Engineer: The target is a bacterial DUF177 domain-containing protein: MSRLTMELFAIPAEGISQRFTSTGIALGIVDPELTMAQPIELECQFYKVTREVVVLGTLYSAVRLTCSRCAEEFEQALHVMLDAVYLPMQELSSERAKELEEGDTDVYPYTEPVIDIAEMVHDKLLLSIPLQPHCMGGCMGLCPSCGVNRNTVSCQCAEEKLGSPFELLKGLRFS

The starting minibinder is: SKEETIRILWEMIAPLEEMLEAEEEKGRRLRRRNEREGYTRRGEREERRSRRIVFMLHNMIIFLYKQLYAVEQQ

Computed backbone of the complex, before any changes:
Amino acid sequence: MSRLTMELFAIPAEGISQRFTSTGIALGIVDPELTMAQPIELECQFYKVTREVVVLGTLYSAVRLTCSRCAEEFEQALHVMLDAVYLPMQELSSERAKELEEGDTDVYPYTEPVIDIAEMVHDKLLLSIPLQPHCMGGCMGLCPSCGVNRNTVSCQCAEEKLGSPFELLKGLRFS
Amino acid sequence: SKEETIRILWEMIAPLEEMLEAEEEKGRRLRRRNEREGYTRRGEREERRSRRIVFMLHNMIIFLYKQLYAVEQQ
Repeated sequence: MSRLTMELFAIPAEGISQRFTSTGIALGIVDPELTMAQPIELECQFYKVTREVVVLGTLYSAVRLTCSRCAEEFEQALHVMLDAVYLPMQELSSERAKELEEGDTDVYPYTEPVIDIAEMVHDKLLLSIPLQPHCMGGCMGLCPSCGVNRNTVSCQCAEEKLGSPFELLKGLRFS
Repeated sequence: SKEETIRILWEMIAPLEEMLEAEEEKGRRLRRRNEREGYTRRGEREERRSRRIVFMLHNMIIFLYKQLYAVEQQ
């Protein structure tokens, strides 16, 4: 597994591309409901503009998530765009940093001689995970009465247990 | 073509980087002068104008790098 760093002096005028492989553990992902199902693959381009470094890239991986409707585990592919500007640590409170953030640019610090992108990757990955993941479109979820997974098992609790006046009347009329 | 678009983008970036270097040097000269002679309202305005030009040039270059990246992903 490679470190998620780029030496500042290694960035030429035309920029440089670098691939990285990482893991959830190496990125400090500690959410018990978020398990990486594949290594985290990164392809990043670095451009240096005076003392600012622009990092553009993509993240490919997969995660195992728990469906918020039926509680089943499922795997979801990740394809995350990475976009950040790195400033020297002492310039994080600068007018430039504030201006970048007002323009919705994510700003991260670096300390010479390296740019470490681990924190940015961690943040972008976590932001890509839905708060209420769904295993499939149209997931029926768990029955609120008996708890069965309605995608795989049929139950009648929702309609009959609520005691719908129309359902009760239908049964009486048909008997 | 993709290659022609990339070439044009680099042709736009190069003069902007030259302008940025020149404006940053101008800004350093203005700051040194103000520190030596004292800050006046005019001196402060000149410094602010130079900083705004520097920010604009950085943003233009960043935008062009984003376009370059997008083209290379096609």

Analyst: All structures and binding outcomes here are computed rather than measured.

Engineer: Before I order E17→M in the binder, does it hurt predicted binding?

Analyst: No, it helps in the prediction. E17, on the binder's first helix, only grazes target K48, whereas methionine rests against target V49. A nonpolar chain probably suits that valine better than a charged one. This variant becomes the reference.

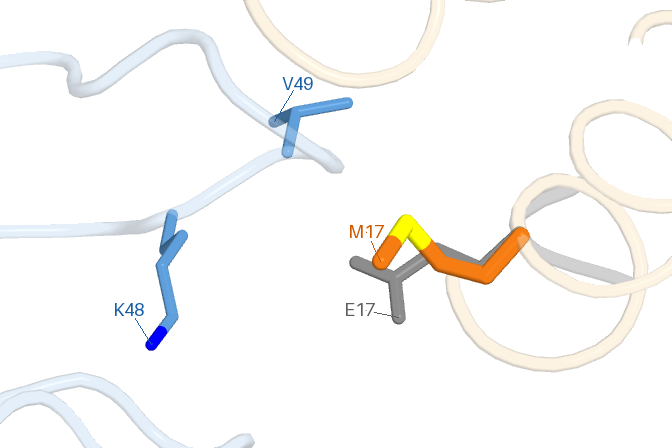
E17→M near target K48 and V49, with the old side chain gray, the new one orange and target residues blue. Each close-up shows one of several predicted models, with close polar atoms joined by dashes; the text follows the consensus of the predictions, so the two can differ.

Engineer: Does W10→I/N59→M/I61→E gain or lose affinity compared with the reference?

Analyst: It loses a great deal of predicted affinity and has no reliable docked position. In the reference, W10 touches target E14, while on the second helix N59 hydrogen-bonds to target R96 and E99, and I61 meets target V49. Removing those hydrogen bonds or putting charge beside valine could each be costly, but their effects can't be separated.

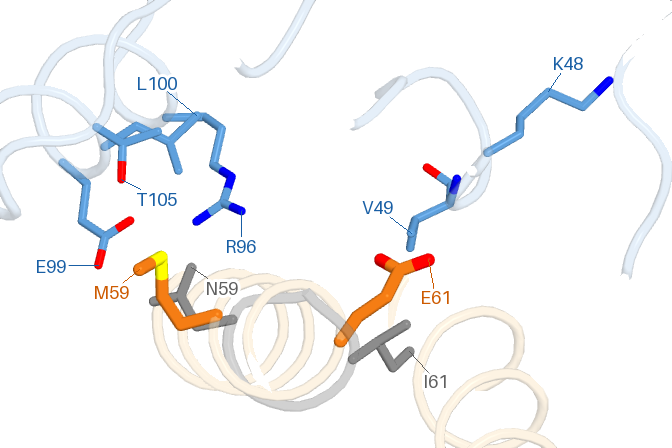
N59→M/I61→E overlaid on the reference pose, near target V49, R96 and E99.

Engineer: Does R51→K weaken or strengthen the association?

Analyst: Neither, in the model. Both side chains form a salt bridge from the second helix to target E95, so either positive group seems to serve. The reference keeps R51.

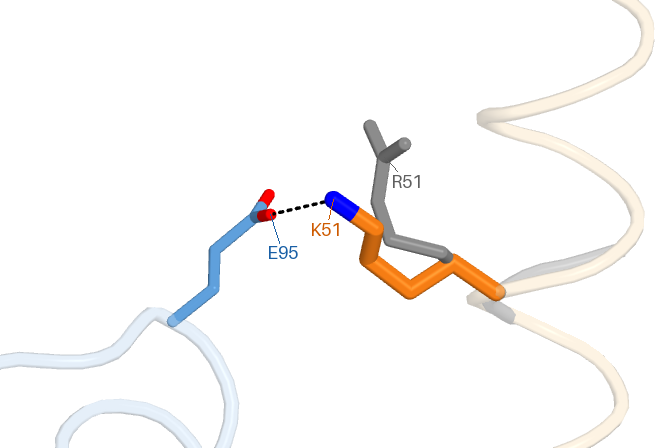
R51→K beside target E95.

Engineer: What's the binding outcome of R32→E/F55→R/Y69→F?

Analyst: A large predicted reduction. Binder position 32 has no lasting target contact either way. F69 keeps the tyrosine's contacts with target Q45, L56 and G57, and adds M81. F55 lies across target E95, R96 and E99, but arginine holds only E99, with a salt bridge. Binder R51 also loses its bridge to E95, and binder H58 its contact with R96. That suggests a loosened grip on the target's helix, though no replacement is isolated.

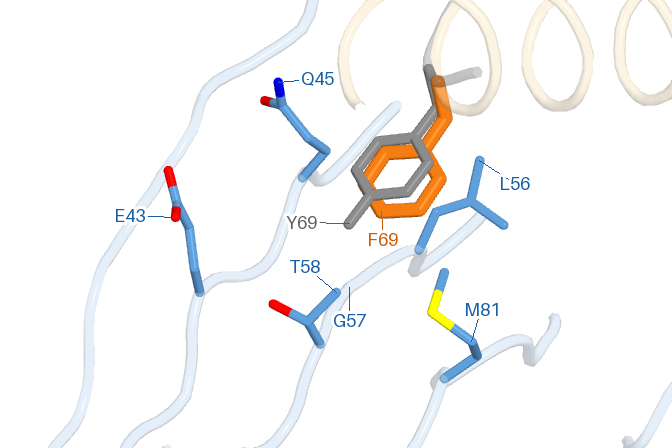
Y69→F among target Q45, L56, G57 and M81.

Engineer: Suppose someone swaps in N59→D/I61→W/I62→V. Is that an upgrade?

Analyst: No, a steep predicted downgrade, with no dependable binding pose. Aspartate brings negative charge where N59 bonds to target E99 and R96, tryptophan adds bulk by target V49, and valine shortens the side chain touching target V54. Any of these might contribute.

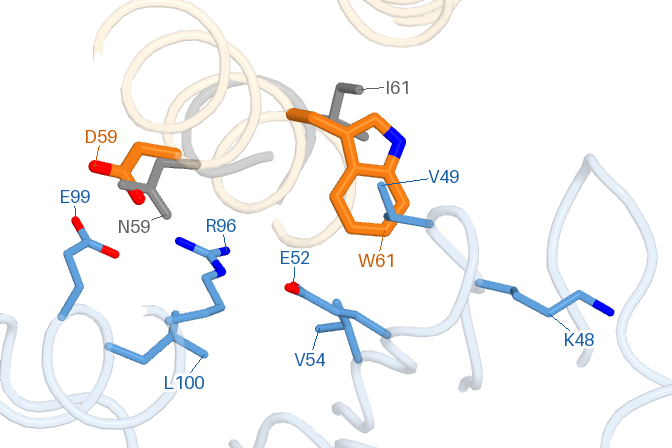
N59→D/I61→W overlaid on the reference pose, near target V49, R96 and E99.

Engineer: For my report, what is the expected effect of L20→N?

Analyst: It is expected to diminish binding sharply, and the binder's placement becomes uncertain. L20, on the first helix, sits against T50 in a target loop. Asparagine is similar in size but polar, so the nonpolar surface may be what matters.

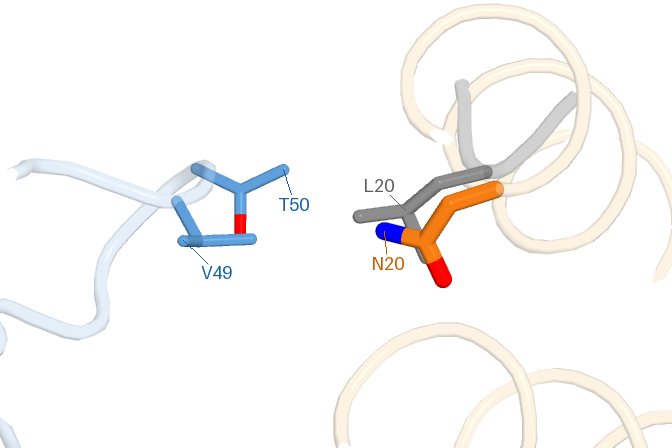
L20→N overlaid on the reference pose, beside target V49 and T50.

Engineer: Before N59→V goes on the order sheet, does it hurt binding?

Analyst: Yes, predicted binding suffers badly, and no convincing complex emerges. Valine cannot make the asparagine's hydrogen bonds to target R96 and E99. This replacement stands alone, and together with the methionine and aspartate variants it suggests a need for a neutral amide, which can both donate and accept hydrogen bonds.

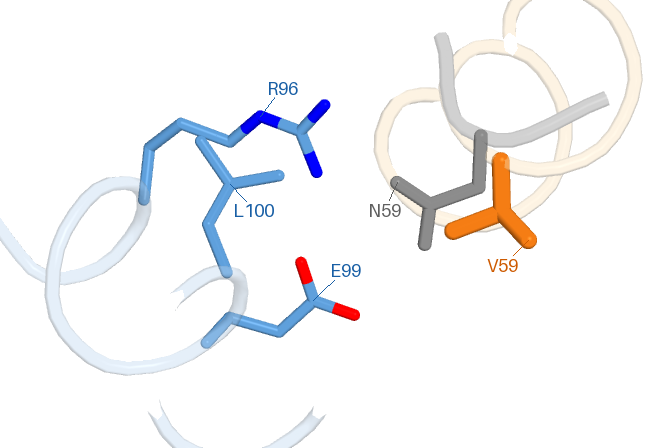
N59→V overlaid on the reference pose, near target R96, E99 and L100.

Engineer: Explain whether L20→T gains or loses affinity.

Analyst: It loses heavily in the prediction, again without a trustworthy pose. Threonine is shorter and more polar than leucine, and less comfortable in a helix. As with asparagine, I infer that it cannot replace leucine's hydrophobic contact with target T50.

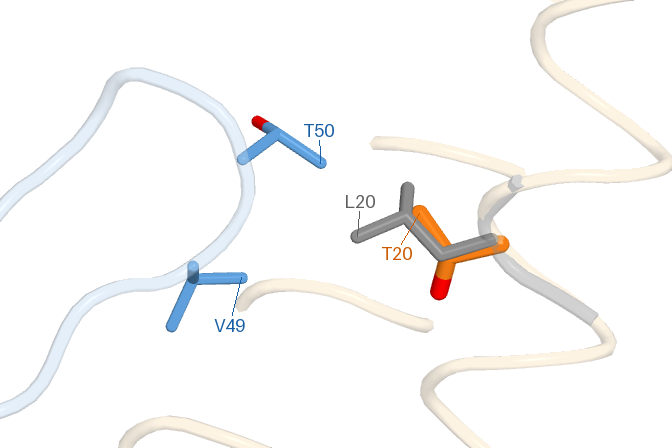
L20→T overlaid on the reference pose, beside target V49 and T50.

Engineer: Does F55→Y/Y65→R/K66→R weaken or strengthen the association?

Analyst: It greatly weakens the modelled association, leaving the docking unresolved. Position 55 gains a hydroxyl beside the target's helix. Y65 gives up the aromatic ring that meets target Y47 and V49. Position 66 stays positive but changes shape where lysine touches target L56 and pairs with D83. Losing the ring looks the most drastic, but the cause remains open.

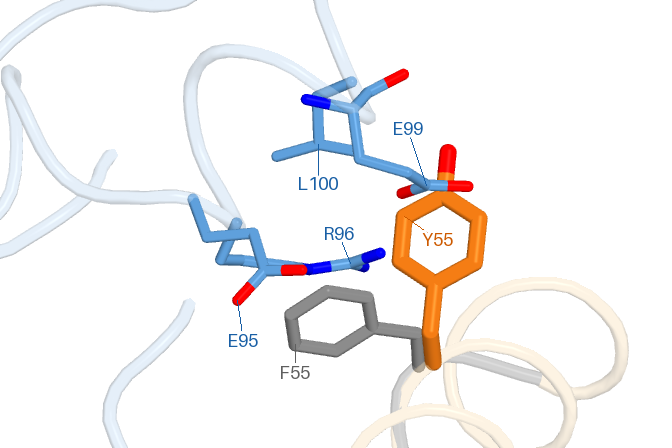
F55→Y overlaid on the reference pose, near target E95, R96 and E99.

Engineer: What's the binding outcome of L68→A?

Analyst: A large computed reduction, with no credible placement on the target. L68, near the end of the second helix, leans on target Y47. Alanine is probably too short to cover that ring.

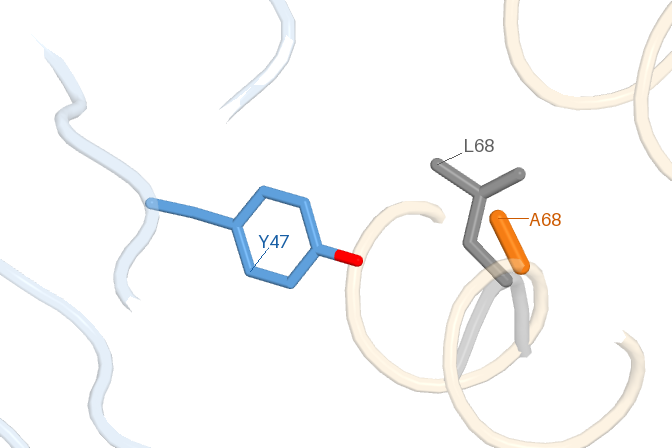
L68→A overlaid on the reference pose, beside target Y47.

Engineer: Would swapping in H58→K be an upgrade?

Analyst: Yes, a predicted upgrade. Both residues touch target V49, E52 and R96 from the second helix, but histidine's hydrogen bond to E52 becomes a salt bridge with lysine. That pairing apparently outweighs repulsion from the nearby positive R96. The reference now carries M17 and K58.

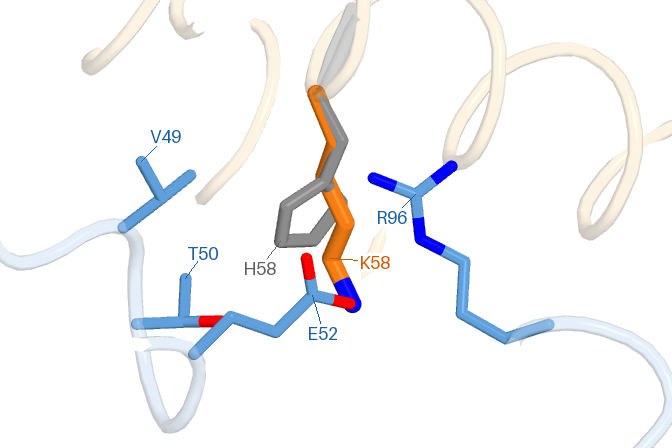
H58→K among target V49, T50, E52 and R96.

Engineer: In short, what is the expected effect of F55→N/K58→H/Y65→F?

Analyst: It is expected to diminish binding greatly. N55 only brushes target R96 and E99, where phenylalanine lies against both and E95. H58 trades the salt bridge to target E52 for hydrogen bonds to T50 and E52. F65 keeps target Y47 and V49 but loses tyrosine's hydrogen bond to the target's K48 backbone. Binder W10 also leaves target Y47, and binder R51 loses its bridge to E95. Reverting position 58 probably costs something, but the rest can't be apportioned.

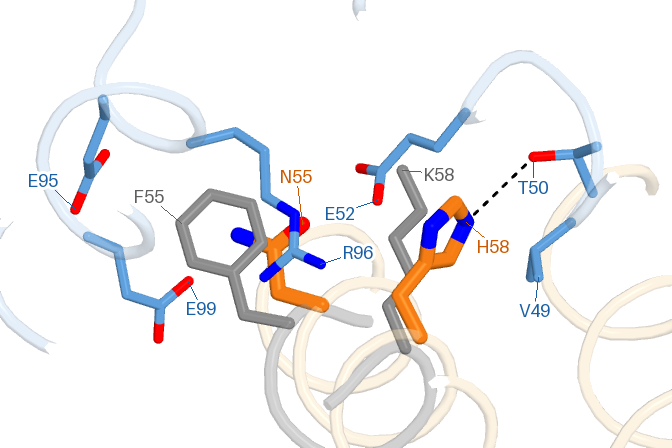
K58→H/F55→N near target E52, E95, R96 and E99.

Engineer: Before I order E24→N/K66→E/L68→M, does it hurt binding?

Analyst: Yes, severely in the prediction, which finds no settled arrangement. Asparagine shortens the side chain touching target T50, and methionine reshapes the one against target Y47. Glutamate at 66 would face target D83 with like charge in place of a salt bridge, a plausible but unproven cause.

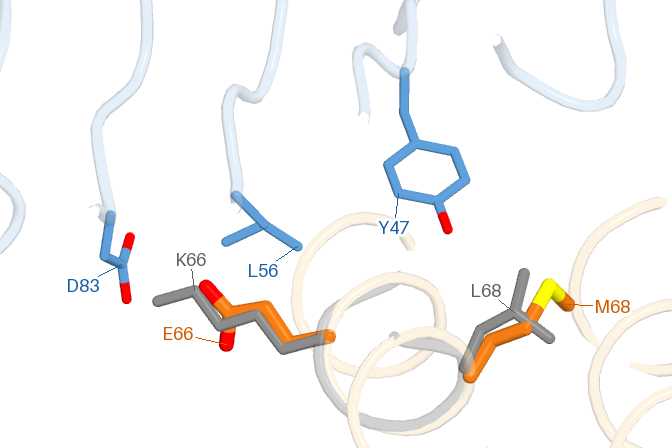
K66→E/L68→M overlaid on the reference pose, near target Y47, L56 and D83.

Engineer: Does W10→R/E21→I/Y65→F gain or lose affinity?

Analyst: It gains predicted affinity. R10 gives up tryptophan's contact with target Y47 but stays against E14 and hydrogen-bonds to its backbone. I21 lightly touches target T50, where glutamate has no steady contact. F65 holds target Y47 and V49 without the bond to K48, so the hydroxyl seems dispensable here. Binder E24 gains a hydrogen bond to T50, while binder K58 leaves V49. No replacement can take sole credit, and all three join the reference.

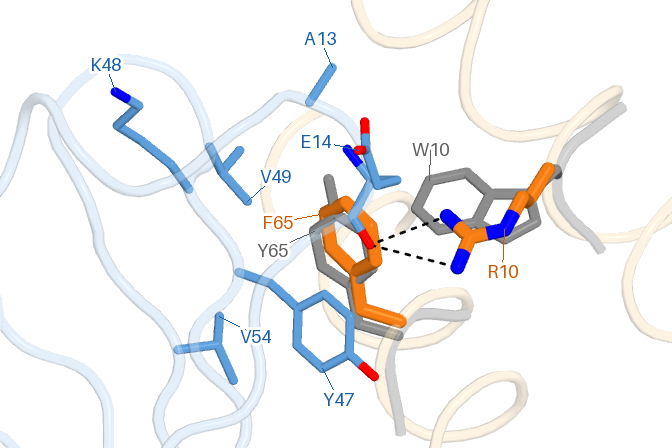
Y65→F/W10→R near target E14, Y47, K48 and V49.

Engineer: Does M19→E weaken or strengthen the association?

Analyst: Neither is predicted. Position 19, on the first helix, makes no sustained target contact with either side chain, which likely explains the tolerance. M19 stays.

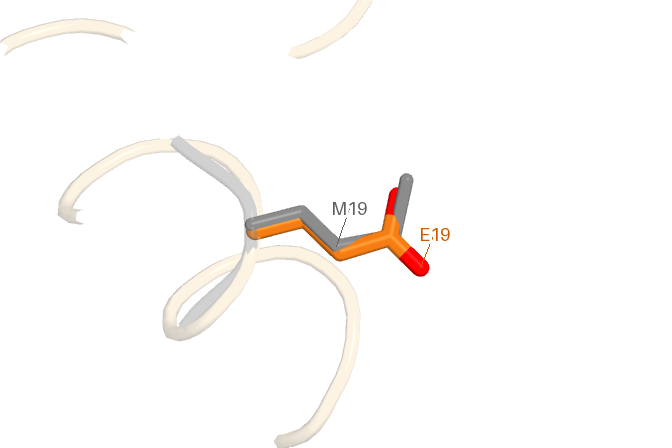
M19→E, with no target residue close enough to draw.

Engineer: What's the binding outcome of K58→Y?

Analyst: A predicted reduction. Tyrosine still touches target E52 and R96, reaches V49 and hydrogen-bonds to T50, but the salt bridge to E52 disappears. Binder Y69 also slips off target G57. As with histidine, a ring and hydrogen bonding seem to offer less than a full positive charge. K58 stays.

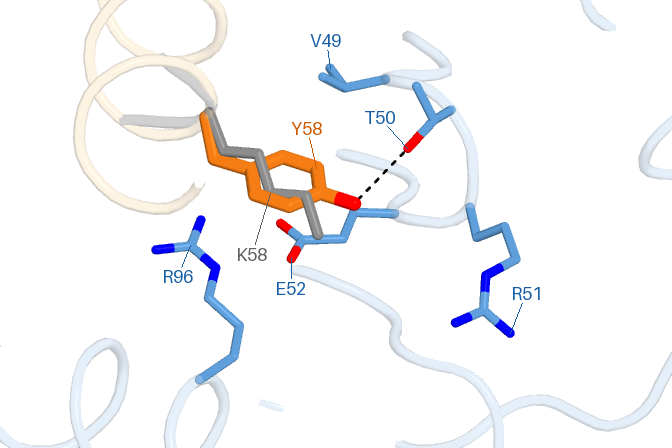
K58→Y among target V49, T50, E52 and R96.

Engineer: Suppose someone swaps in K66→W. Is that an upgrade?

Analyst: No, a predicted downgrade. Tryptophan keeps the contact with target L56 but cannot form the salt bridge to D83. Lysine probably fits because its carbon chain meets the leucine while its tip pairs with the aspartate. K66 stays.

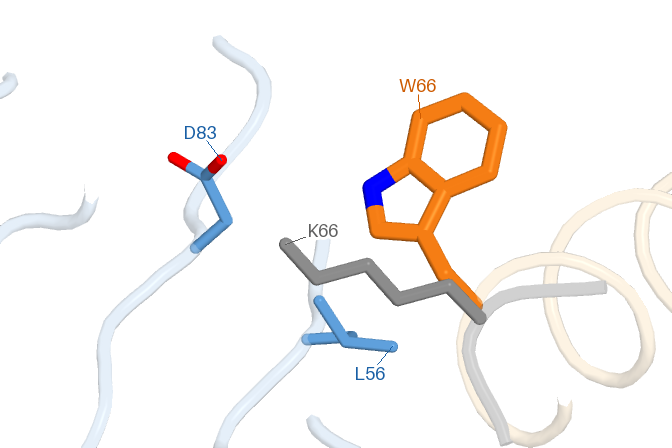
K66→W beside target L56 and D83.

Engineer: Which design comes out best overall?

Analyst: The one carrying W10→R/E17→M/E21→I/H58→K/Y65→F. Its predicted binding is far better than the starting design's, and its interface is modelled with confidence.

Its sequence is: SKEETIRILREMIAPLMEMLIAEEEKGRRLRRRNEREGYTRRGEREERRSRRIVFMLKNMIIFLFKQLYAVEQQ

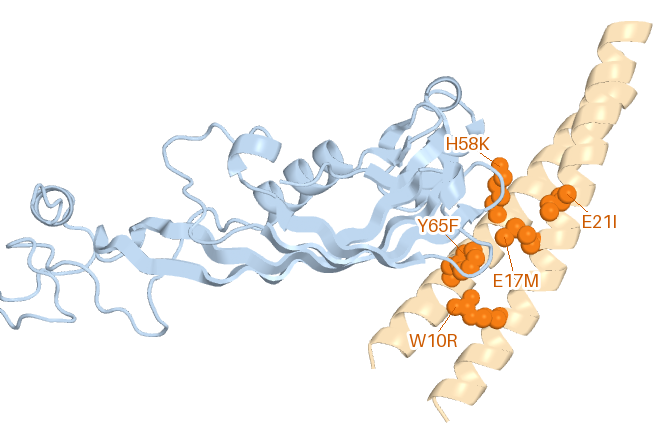
The final complex, with the target pale blue, the binder pale orange and side chains that differ from the start as orange spheres.

Engineer: What does this target want from a binder?

Analyst: The predictions favor nonpolar cover for the target's strands and adjoining loop: binder M17 and I61 on V49, L20 on T50, I62 on V54, and rings at 65 and 69 over Y47, V49 and L56. They also favor leucine over alanine at 68, although its contact with Y47 is not evident in the final model.

Around that patch, they favor positive side chains facing the target's acids: arginine or lysine at 51 for E95, lysine at 58 for E52, and lysine at 66 for D83. Against the target's helix, they favor the hydrogen-bonding N59 and the ring of F55, though the latter is only ever changed alongside other positions. R10 and E24 add hydrogen bonds to target E14 and T50.

The replacements to avoid, by these predictions, are small polar residues at 20, valine at 59, a cut-down side chain at 68, and aromatic rings in place of the lysines at 58 and 66, even when they offer extra contact.